A glutamate stands out at this site, an acidic side chain on a helix just beyond a short, hydrophobic strand. It belongs to the target, a plasmid stabilization protein from an unclassified Helicobacter.

The target sequence, possibly a single domain of that protein: MQLLITDRFEYELSRILVFIAKNNPQNAIDFKNSLMIKLQNTISMPYACRISAKFNQENIREFIFKGYTIIYKITENIELLGIYRDNIWGS

The starting binder, a 123-residue nanobody: EVQLVESGGGVVQPGGSLRLSCAASGFTVSSPILYWYRQAAGIERELIAAIAPKDEPLYVDSVKGRFTISRDNSENTMYLQMNSLRAEDTGLYYCARFKTLMTVTLNSSLFIWGQGTLVTVSS

Here is the predicted structure of the unmutated complex.
């Protein structure tokens, strides 16, 4: 099972990494490294995370990572669909 | 096969300018986000700039206003124009993109990297 990185996920993550790096480049490095470890664990147990309420499909899952929501789809691969800060309650 | 090759590094005086190139092969540069990172001796690679498909570049504060990232789709190449160079800009400069499909292992990287080009700012 492989990891597929979508254009949307890449765009959203790049904005987060640049934002973090503006304040402290080491924090952006740490964020990326820690995310990689989490993704590795997720691939080993892809159905362990909760079903995404946004899509409500058995094969679309999500988890919280450092205040961000990562949403992914399980097919023959793990498709990373997005990474965002859900601020519905804040707006 | 996806490859990135940096060029244009060299020795320059403080206040000087350099233009780095990142030649891409194995993919069309119009779709992915492309990144510039740099690595000074003894520290990890740090992100300095990124360019999105719609050419809306992002910069960290330390280079903003001095560096300009750009993309030439016809040459399949990304550039980094570096002006007002300082000694702290000395380092190995890498271009990168995210891997589209990867087998995740303990030592996997999210990025495909070039080999780097050396920039030395000294008098």
């Amino acid at each position: 099972m492989q990891l597929l990185i979508t254009d949307r996920f890449e765009y959203e993550l790049s904005r987060i990494l640049v934002f973090i790096a503006k304040n402290n480049p080491q924090n952006a490095i740490d964020f990326k490294n820690s995310l990689m470890i989490k993704l590795q664990n997720t691939i080993s147990m892809p159905y362990a995370c909760r079903i995404s309420a946004k899509f409500n499909q058995e094969n679309i899952r999500e988890f919280i990572f450092k205040g961000y929501t990562i949403i992914y789809k399980i097919t023959e691969n793990i498709e990373l669909l997005g990474i965002y800060r859900d601020n519905i309650w804040g707006s | 096969e996806v490859q990135l090759v940096e060029s244009g590094g060299g020795v320059v005086q403080p206040g000087g300018s350099l233009r780095l190139s990142c030649a891409a092969s194995g993919f069309t540069v119009s779709s992915p986000i492309l990144y510039w990172y740099r690595q000074a001796a003894g520290i990890e690679r740090e992100l300095i700039a990124a360019i999105a498909p719609k050419d809306e570049p992002l910069y960290v504060d330390s280079v903003k206003g001095r560096f300009t990232i750009s993309r030439d789709n016809s040459e399949n190449t990304m550039y980094l124009q570096m002006n007002s160079l300082r000694a702290e800009d000395t380092g190995l400069y890498y271009c990168a993109r995210f891997k589209t499909l990867m087998t995740v292992t303990l030592n996997s990287s999210l990025f495909i990297w070039g080999q780097g080009t050396l920039v030395t700012v000294s008098s």

All structures and binding effects here are computed predictions, not measurements. Numbering runs sequentially along each chain and follows no antibody scheme.

That glutamate is target Glu10. At the start, the binder's CDR1 and CDR2 loops lie against its helix, while framework residues reach from target Leu17 to Ile29. The CDR3 loop runs alongside the target strand, Leu3 to Ile5, and also meets target Met36, Gln40 and Ile43. Each design makes one substitution in the current lead, meaning the best binder so far.

Against the target, T103Y is predicted to make a worse binder. In CDR3, Thr103 hydrogen-bonds to target Gln2, whereas the tyrosine variant cannot be placed reliably. A bulky ring may not fit where a small hydroxyl-bearing side chain does, though there is no dependable structure to confirm this. The starting design remains the current lead.

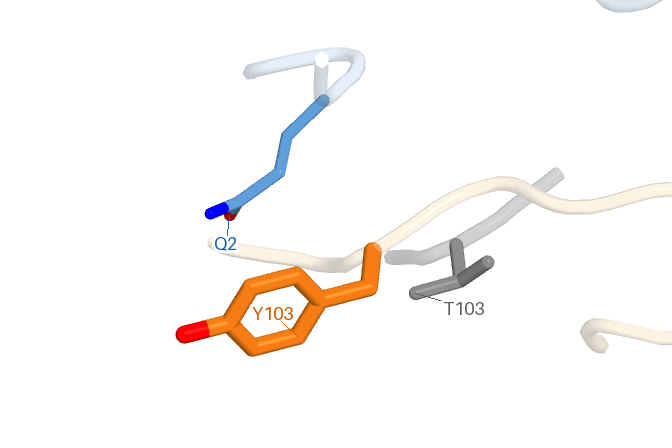
T103Y beside target Gln2, with the old side chain in gray, the new one in orange and the target in blue. Here and below, any dashes link polar atoms that lie close in one sampled model; the description keeps to bonds found in a majority of the models.

The M102V variant is expected to bind on par with the current lead. This CDR3 position keeps its main-chain hydrogen bond to target Leu3, while its packing shifts from that residue to target Ile5. Elsewhere, binder Ile33 loses a backbone hydrogen bond to target Glu10, and contacts with target Leu17 and Arg15 lapse, apparently at little net cost. Methionine stays.

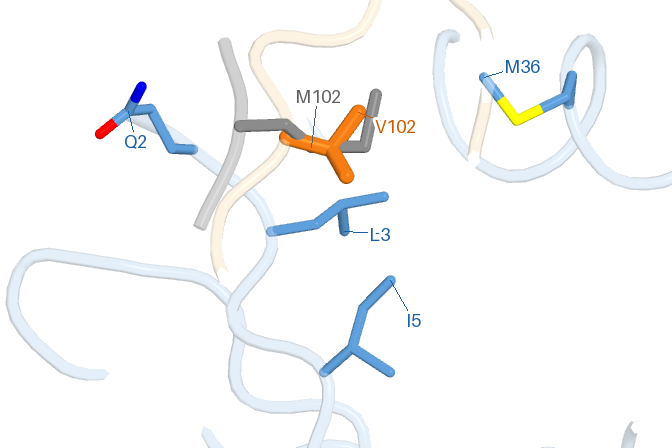
M102V with target Gln2, Leu3, Ile5 and Met36.

The binder is altered by T100D, and its predicted grip loosens. Thr100 in CDR3 pairs its backbone with that of target Ile5, but the aspartate variant has no trustworthy bound arrangement. One plausible reason is repulsion, since the new carboxylate would lie near target Asp7 and Glu10. The substitution is dropped.

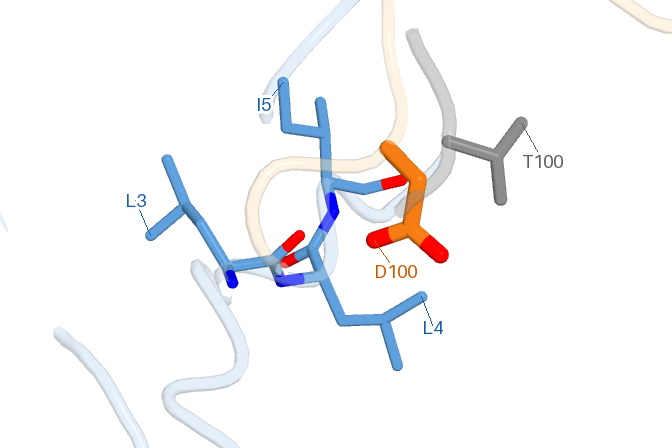
T100D laid onto the earlier design's pose, with target Leu3, Leu4 and Ile5.

With I33M, the modelled hold on the target is tighter. In CDR1, Ile33 rests against target Glu10, Tyr11 and Ser14, and methionine keeps these neighbours while giving up the backbone hydrogen bond to Glu10. Nearby, binder Tyr35 trades simple contact with target Ser14 for hydrogen bonds to Ser14 and Glu10, and settles against the glutamate. Binder Leu47 parts from target Leu17 and Val18. The flexible, unbranched methionine may let the tyrosine find a better position. This design becomes the current lead.

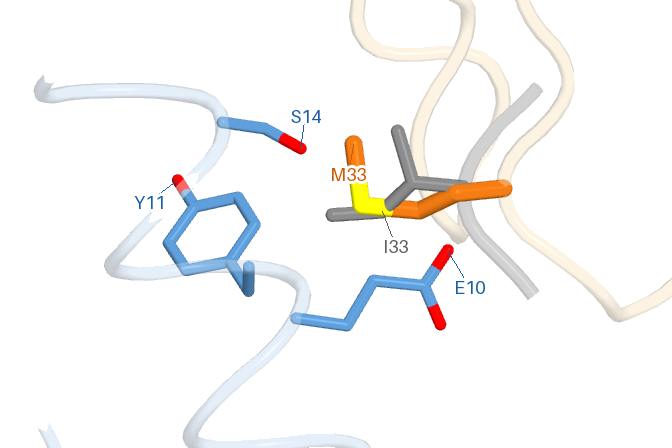
I33M with target Glu10, Tyr11 and Ser14.

M102L makes for a worse binder in the prediction. Like methionine, leucine at this CDR3 position lies against target Leu3 and shares a main-chain hydrogen bond with it, so the contacts do not explain the loss. Nor is branching in general a sufficient explanation, because valine is tolerated in the starting design. Met102 is kept.

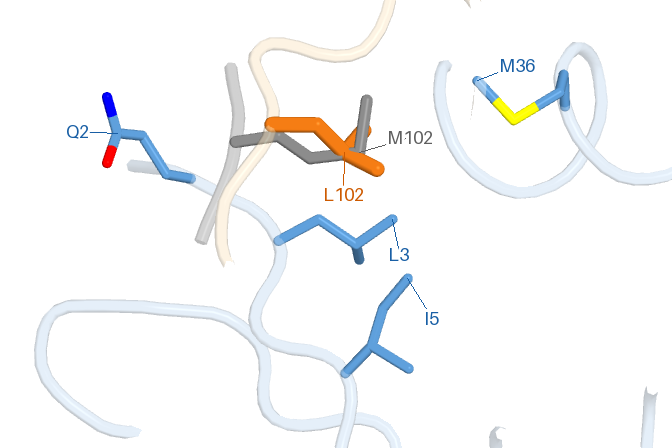
M102L with target Gln2, Leu3, Ile5 and Met36.

The T105P variant is expected to bind more weakly than the current lead. Threonine and proline alike only graze target Gln40, but their CDR3 neighbours change: Thr103 loses its hydrogen bond to target Gln2, and Val104 leaves target Leu3 and Gln40. Renewed packing with target Ser14, Leu17 and Val18 does not compensate. Proline restricts the backbone and probably reshapes the loop, and it is not carried forward.

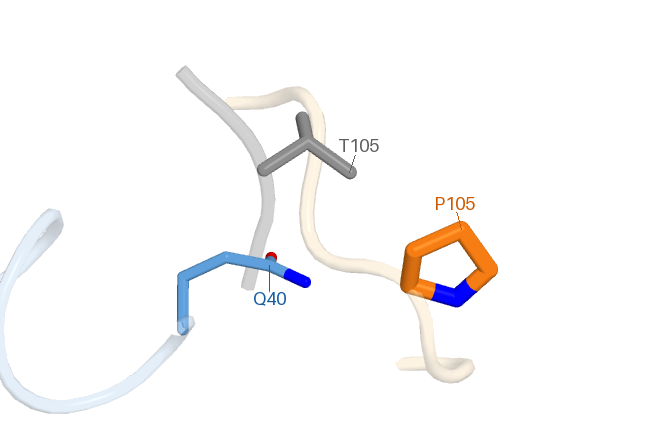
T105P near target Gln40, with the old binder laid onto the new pose.

T100R alters the binder so that its computed grip tightens. Arginine preserves threonine's main-chain pairing with target Ile5, adds a further hydrogen bond to that residue's backbone, and forms salt bridges with target Asp7 and Glu10. A long, positively charged side chain seems well matched to this acidic patch, a reading consistent with the poor result for aspartate. Arg100 joins Met33 in the current lead.

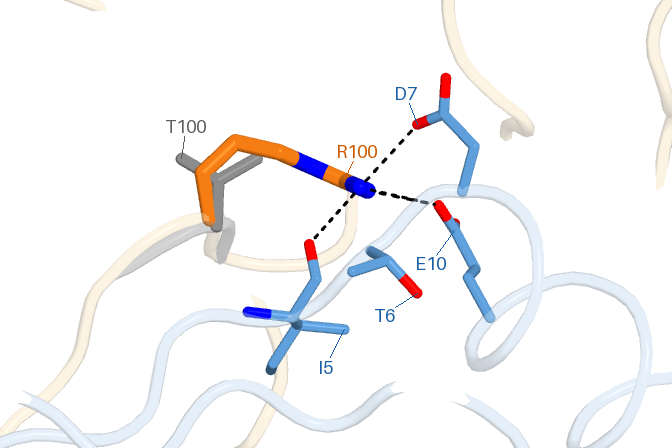
T100R with target Ile5, Thr6, Asp7 and Glu10.

When T105P is made in this new background, the predicted hold is looser. Threonine's faint contact with target Gln40 gives way to no consistent contact at all. Binder Leu106 now reaches target Leu3, Leu39 and Gln40, but binder Arg100 loses its extra bond to target Ile5, Thr103 its bond to target Gln2, and Val104 its contact with target Leu3. Proline again appears to disturb the preceding stretch of CDR3, and Thr105 stays.

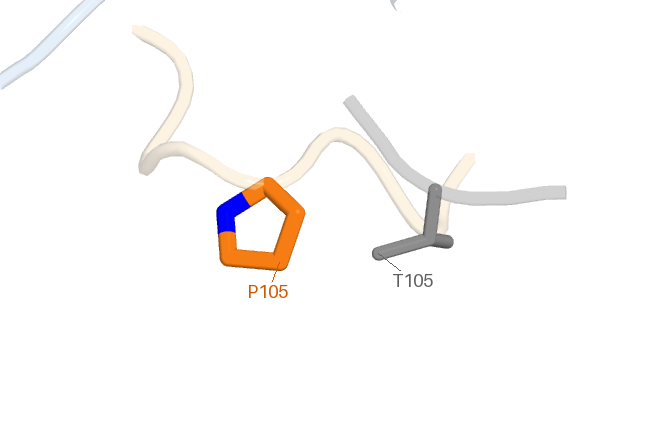
T105P, with the old binder laid onto the new pose.

Against the target, Y59F makes for an essentially unchanged binder, as modelled. Either ring at this CDR2 position only brushes target Val18. Phenylalanine is tyrosine without the hydroxyl, so that group presumably contributes little to the interface. The current lead keeps its tyrosine.

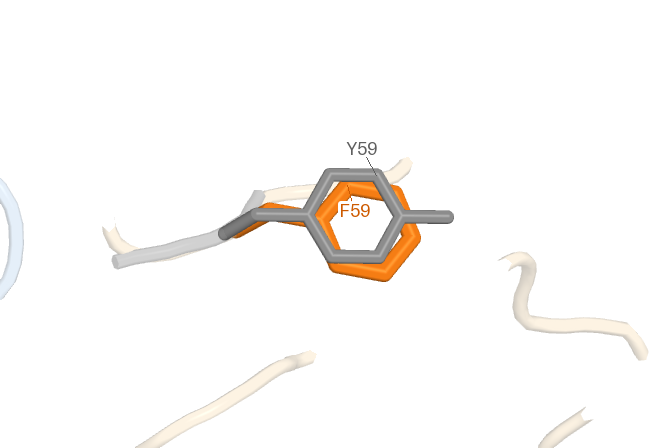
Y59F, with no target residue near enough to be drawn.

For the Y59I variant, predicted binding is stronger than for the current lead. Isoleucine, like tyrosine, hardly reaches target Val18, and the gains appear elsewhere: binder Leu47 meets target Leu17, and binder Leu58 meets target Ser14 and Arg15. Since removing only the hydroxyl makes little difference, replacing the ring with a smaller, branched group may be what lets these residues settle against the helix. Ile59 is carried forward.

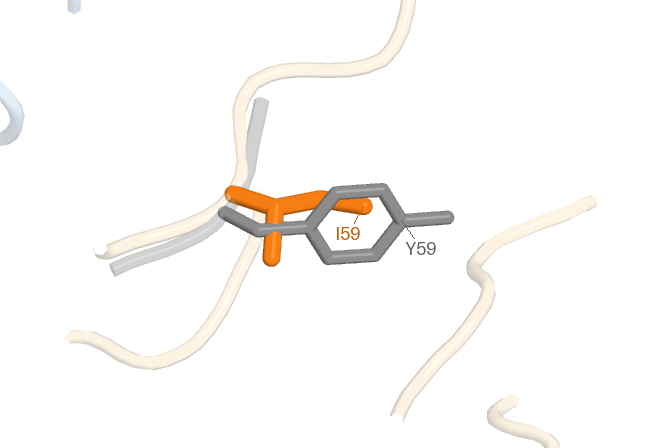
Y59I, with no target residue close enough to appear.

The binder is altered by Y35E, and its predicted grip is greatly loosened. Tyr35 in CDR1 hydrogen-bonds to target Glu10 and Ser14 and leans on the former, while the variant yields no reliable placement. A charged glutamate lacks both the ring and the hydrogen-bond donor, and would face a like charge on target Glu10, all plausible reasons for the loss. Tyrosine is retained.

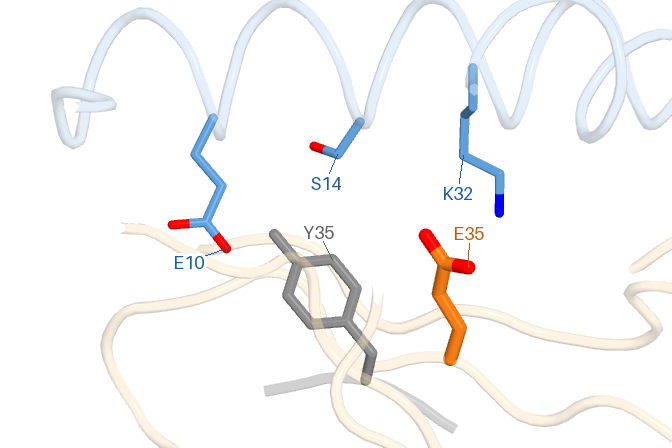
Y35E with target Glu10, Ser14 and Lys32.

After T103S, the computed hold is neither tighter nor looser. Serine maintains the hydrogen bond to target Gln2, and binder Met102 picks up a contact with target Ile5. Together with the tyrosine result, this suggests that a small hydroxyl-bearing residue suits the position and that threonine's methyl group is optional. The current lead is unchanged.

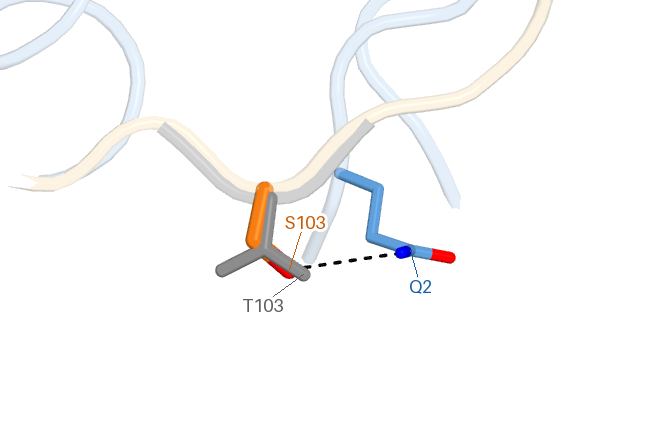
T103S beside target Gln2.

L58I is predicted to make a poorer binder against this target. Leu58 in CDR2 covers target Ser14 and Arg15, whereas isoleucine contacts target Val18 instead, and binder Leu47 loses target Leu17. These side chains are isomers, so the difference probably lies in shape, with isoleucine branching closer to the backbone. Leucine stays.

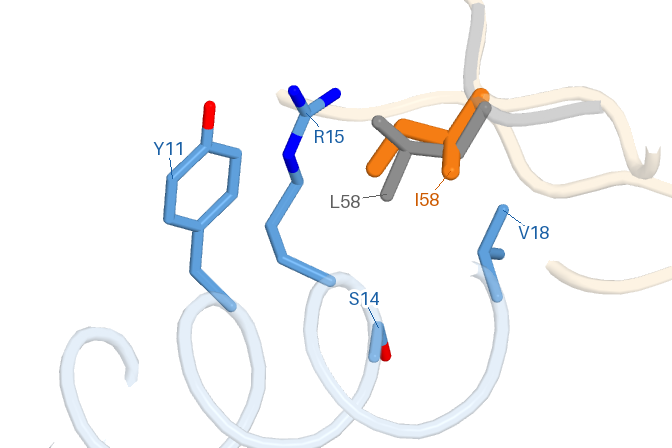
L58I with target Tyr11, Ser14, Arg15 and Val18.

The R100N variant is expected to bind far more weakly than the current lead. Asparagine retains the main-chain pairing with target Ile5, but loses arginine's extra hydrogen bond and the salt bridges to target Asp7 and Glu10. Binder Glu44 and Glu56 also lose hydrogen bonds to target Asn33 and Tyr11, respectively, and new contacts from binder Asp55 and Leu106 do not make up the difference. Polarity without charge or reach seems insufficient, and Arg100 remains.

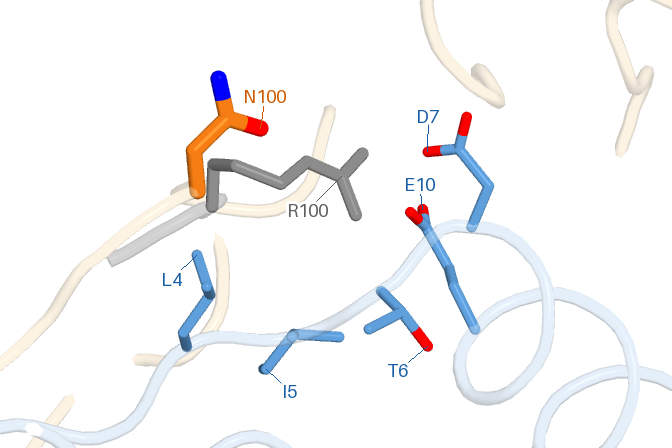
R100N with target Leu4, Ile5, Thr6, Asp7 and Glu10.

Altering the binder by L106R leaves its modelled grip about as it was. Both leucine and arginine at this CDR3 position merely skim target Gln40. Swapping a hydrophobic side chain for a charged one probably matters little because it sits at the rim of the interface. The substitution is not adopted.

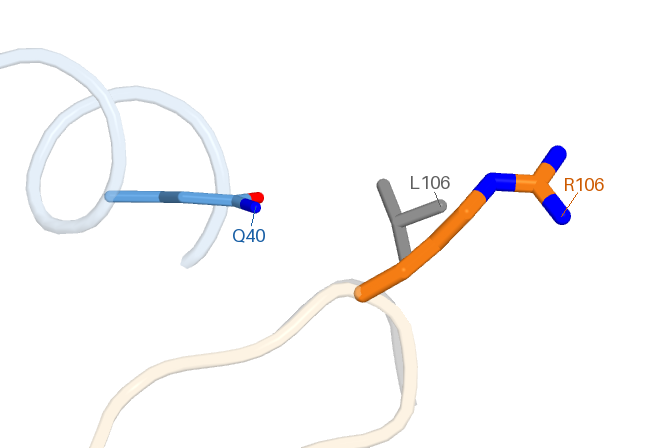
L106R near target Gln40.

With R100I, the predicted hold is far looser. The backbone still pairs with target Ile5, but arginine's salt bridges and additional hydrogen bond disappear. Binder Asp55 replaces Glu56 against target Tyr11, and binder Leu58 replaces Val60 against target Val18. Hydrophobic and neutral polar replacements both fare badly, which points to arginine's charge and length as the useful features. The current lead stands.

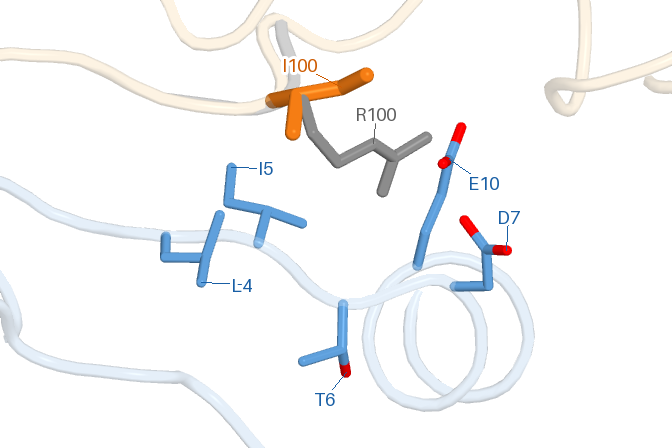
R100I with target Leu4, Ile5, Thr6, Asp7 and Glu10.

Against the target, F98M makes for a better binder by prediction. Phe98 in CDR3 touches target Ile5, Glu10 and Leu13, and methionine keeps only Ile5 and Glu10. The contacts alone do not explain the improvement, although a flexible chain might fit between strand and helix more comfortably than a rigid ring. Met98 is kept.

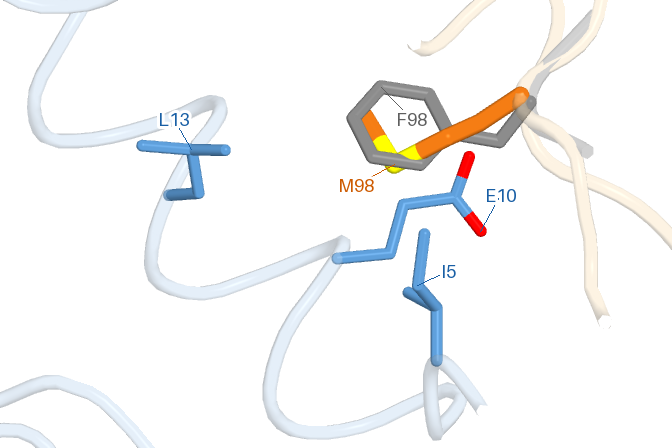
F98M with target Ile5, Glu10 and Leu13.

This design, combining I33M, Y59I, F98M and T100R, is the best overall. It is predicted to bind far better than the starting nanobody, and its interface is modelled with confidence.

Its sequence: EVQLVESGGGVVQPGGSLRLSCAASGFTVSSPMLYWYRQAAGIERELIAAIAPKDEPLIVDSVKGRFTISRDNSENTMYLQMNSLRAEDTGLYYCARMKRLMTVTLNSSLFIWGQGTLVTVSS

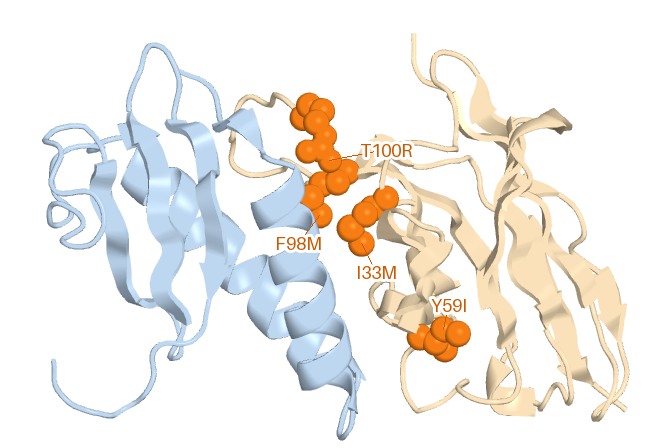
The whole final complex, with the target in pale blue, the binder in pale orange and the side chains that differ from the start as orange spheres.

The predictions favor, above all, a binder that satisfies target Glu10 and its surroundings. That means arginine at binder position 100, bridging to target Asp7 and Glu10, and tyrosine at 35, hydrogen-bonding to target Glu10 and Ser14. Flexible methionines are preferred to the original residues at binder positions 33 and 98, which touch the same glutamate.

Along the target strand, they favor a CDR3 whose backbone pairs with target Ile5 and Leu3, with methionine at binder position 102 (valine is tolerated where tried), threonine or serine at 103, and Val104 in contact with target Leu3 and Gln40. Along the helix, they favor leucine at binder position 58 and isoleucine at 59, the latter apparently acting through other residues. Binder position 106 accepts either leucine or arginine.

The largest predicted losses come from replacing binder Arg100 with a shorter, neutral residue or Tyr35 with glutamate. The predictions also argue against aspartate at binder position 100, a bulky ring at 103, leucine at 102, isoleucine at 58, and proline at 105, where a residue that scarcely meets the target can still unsettle the neighbours that do.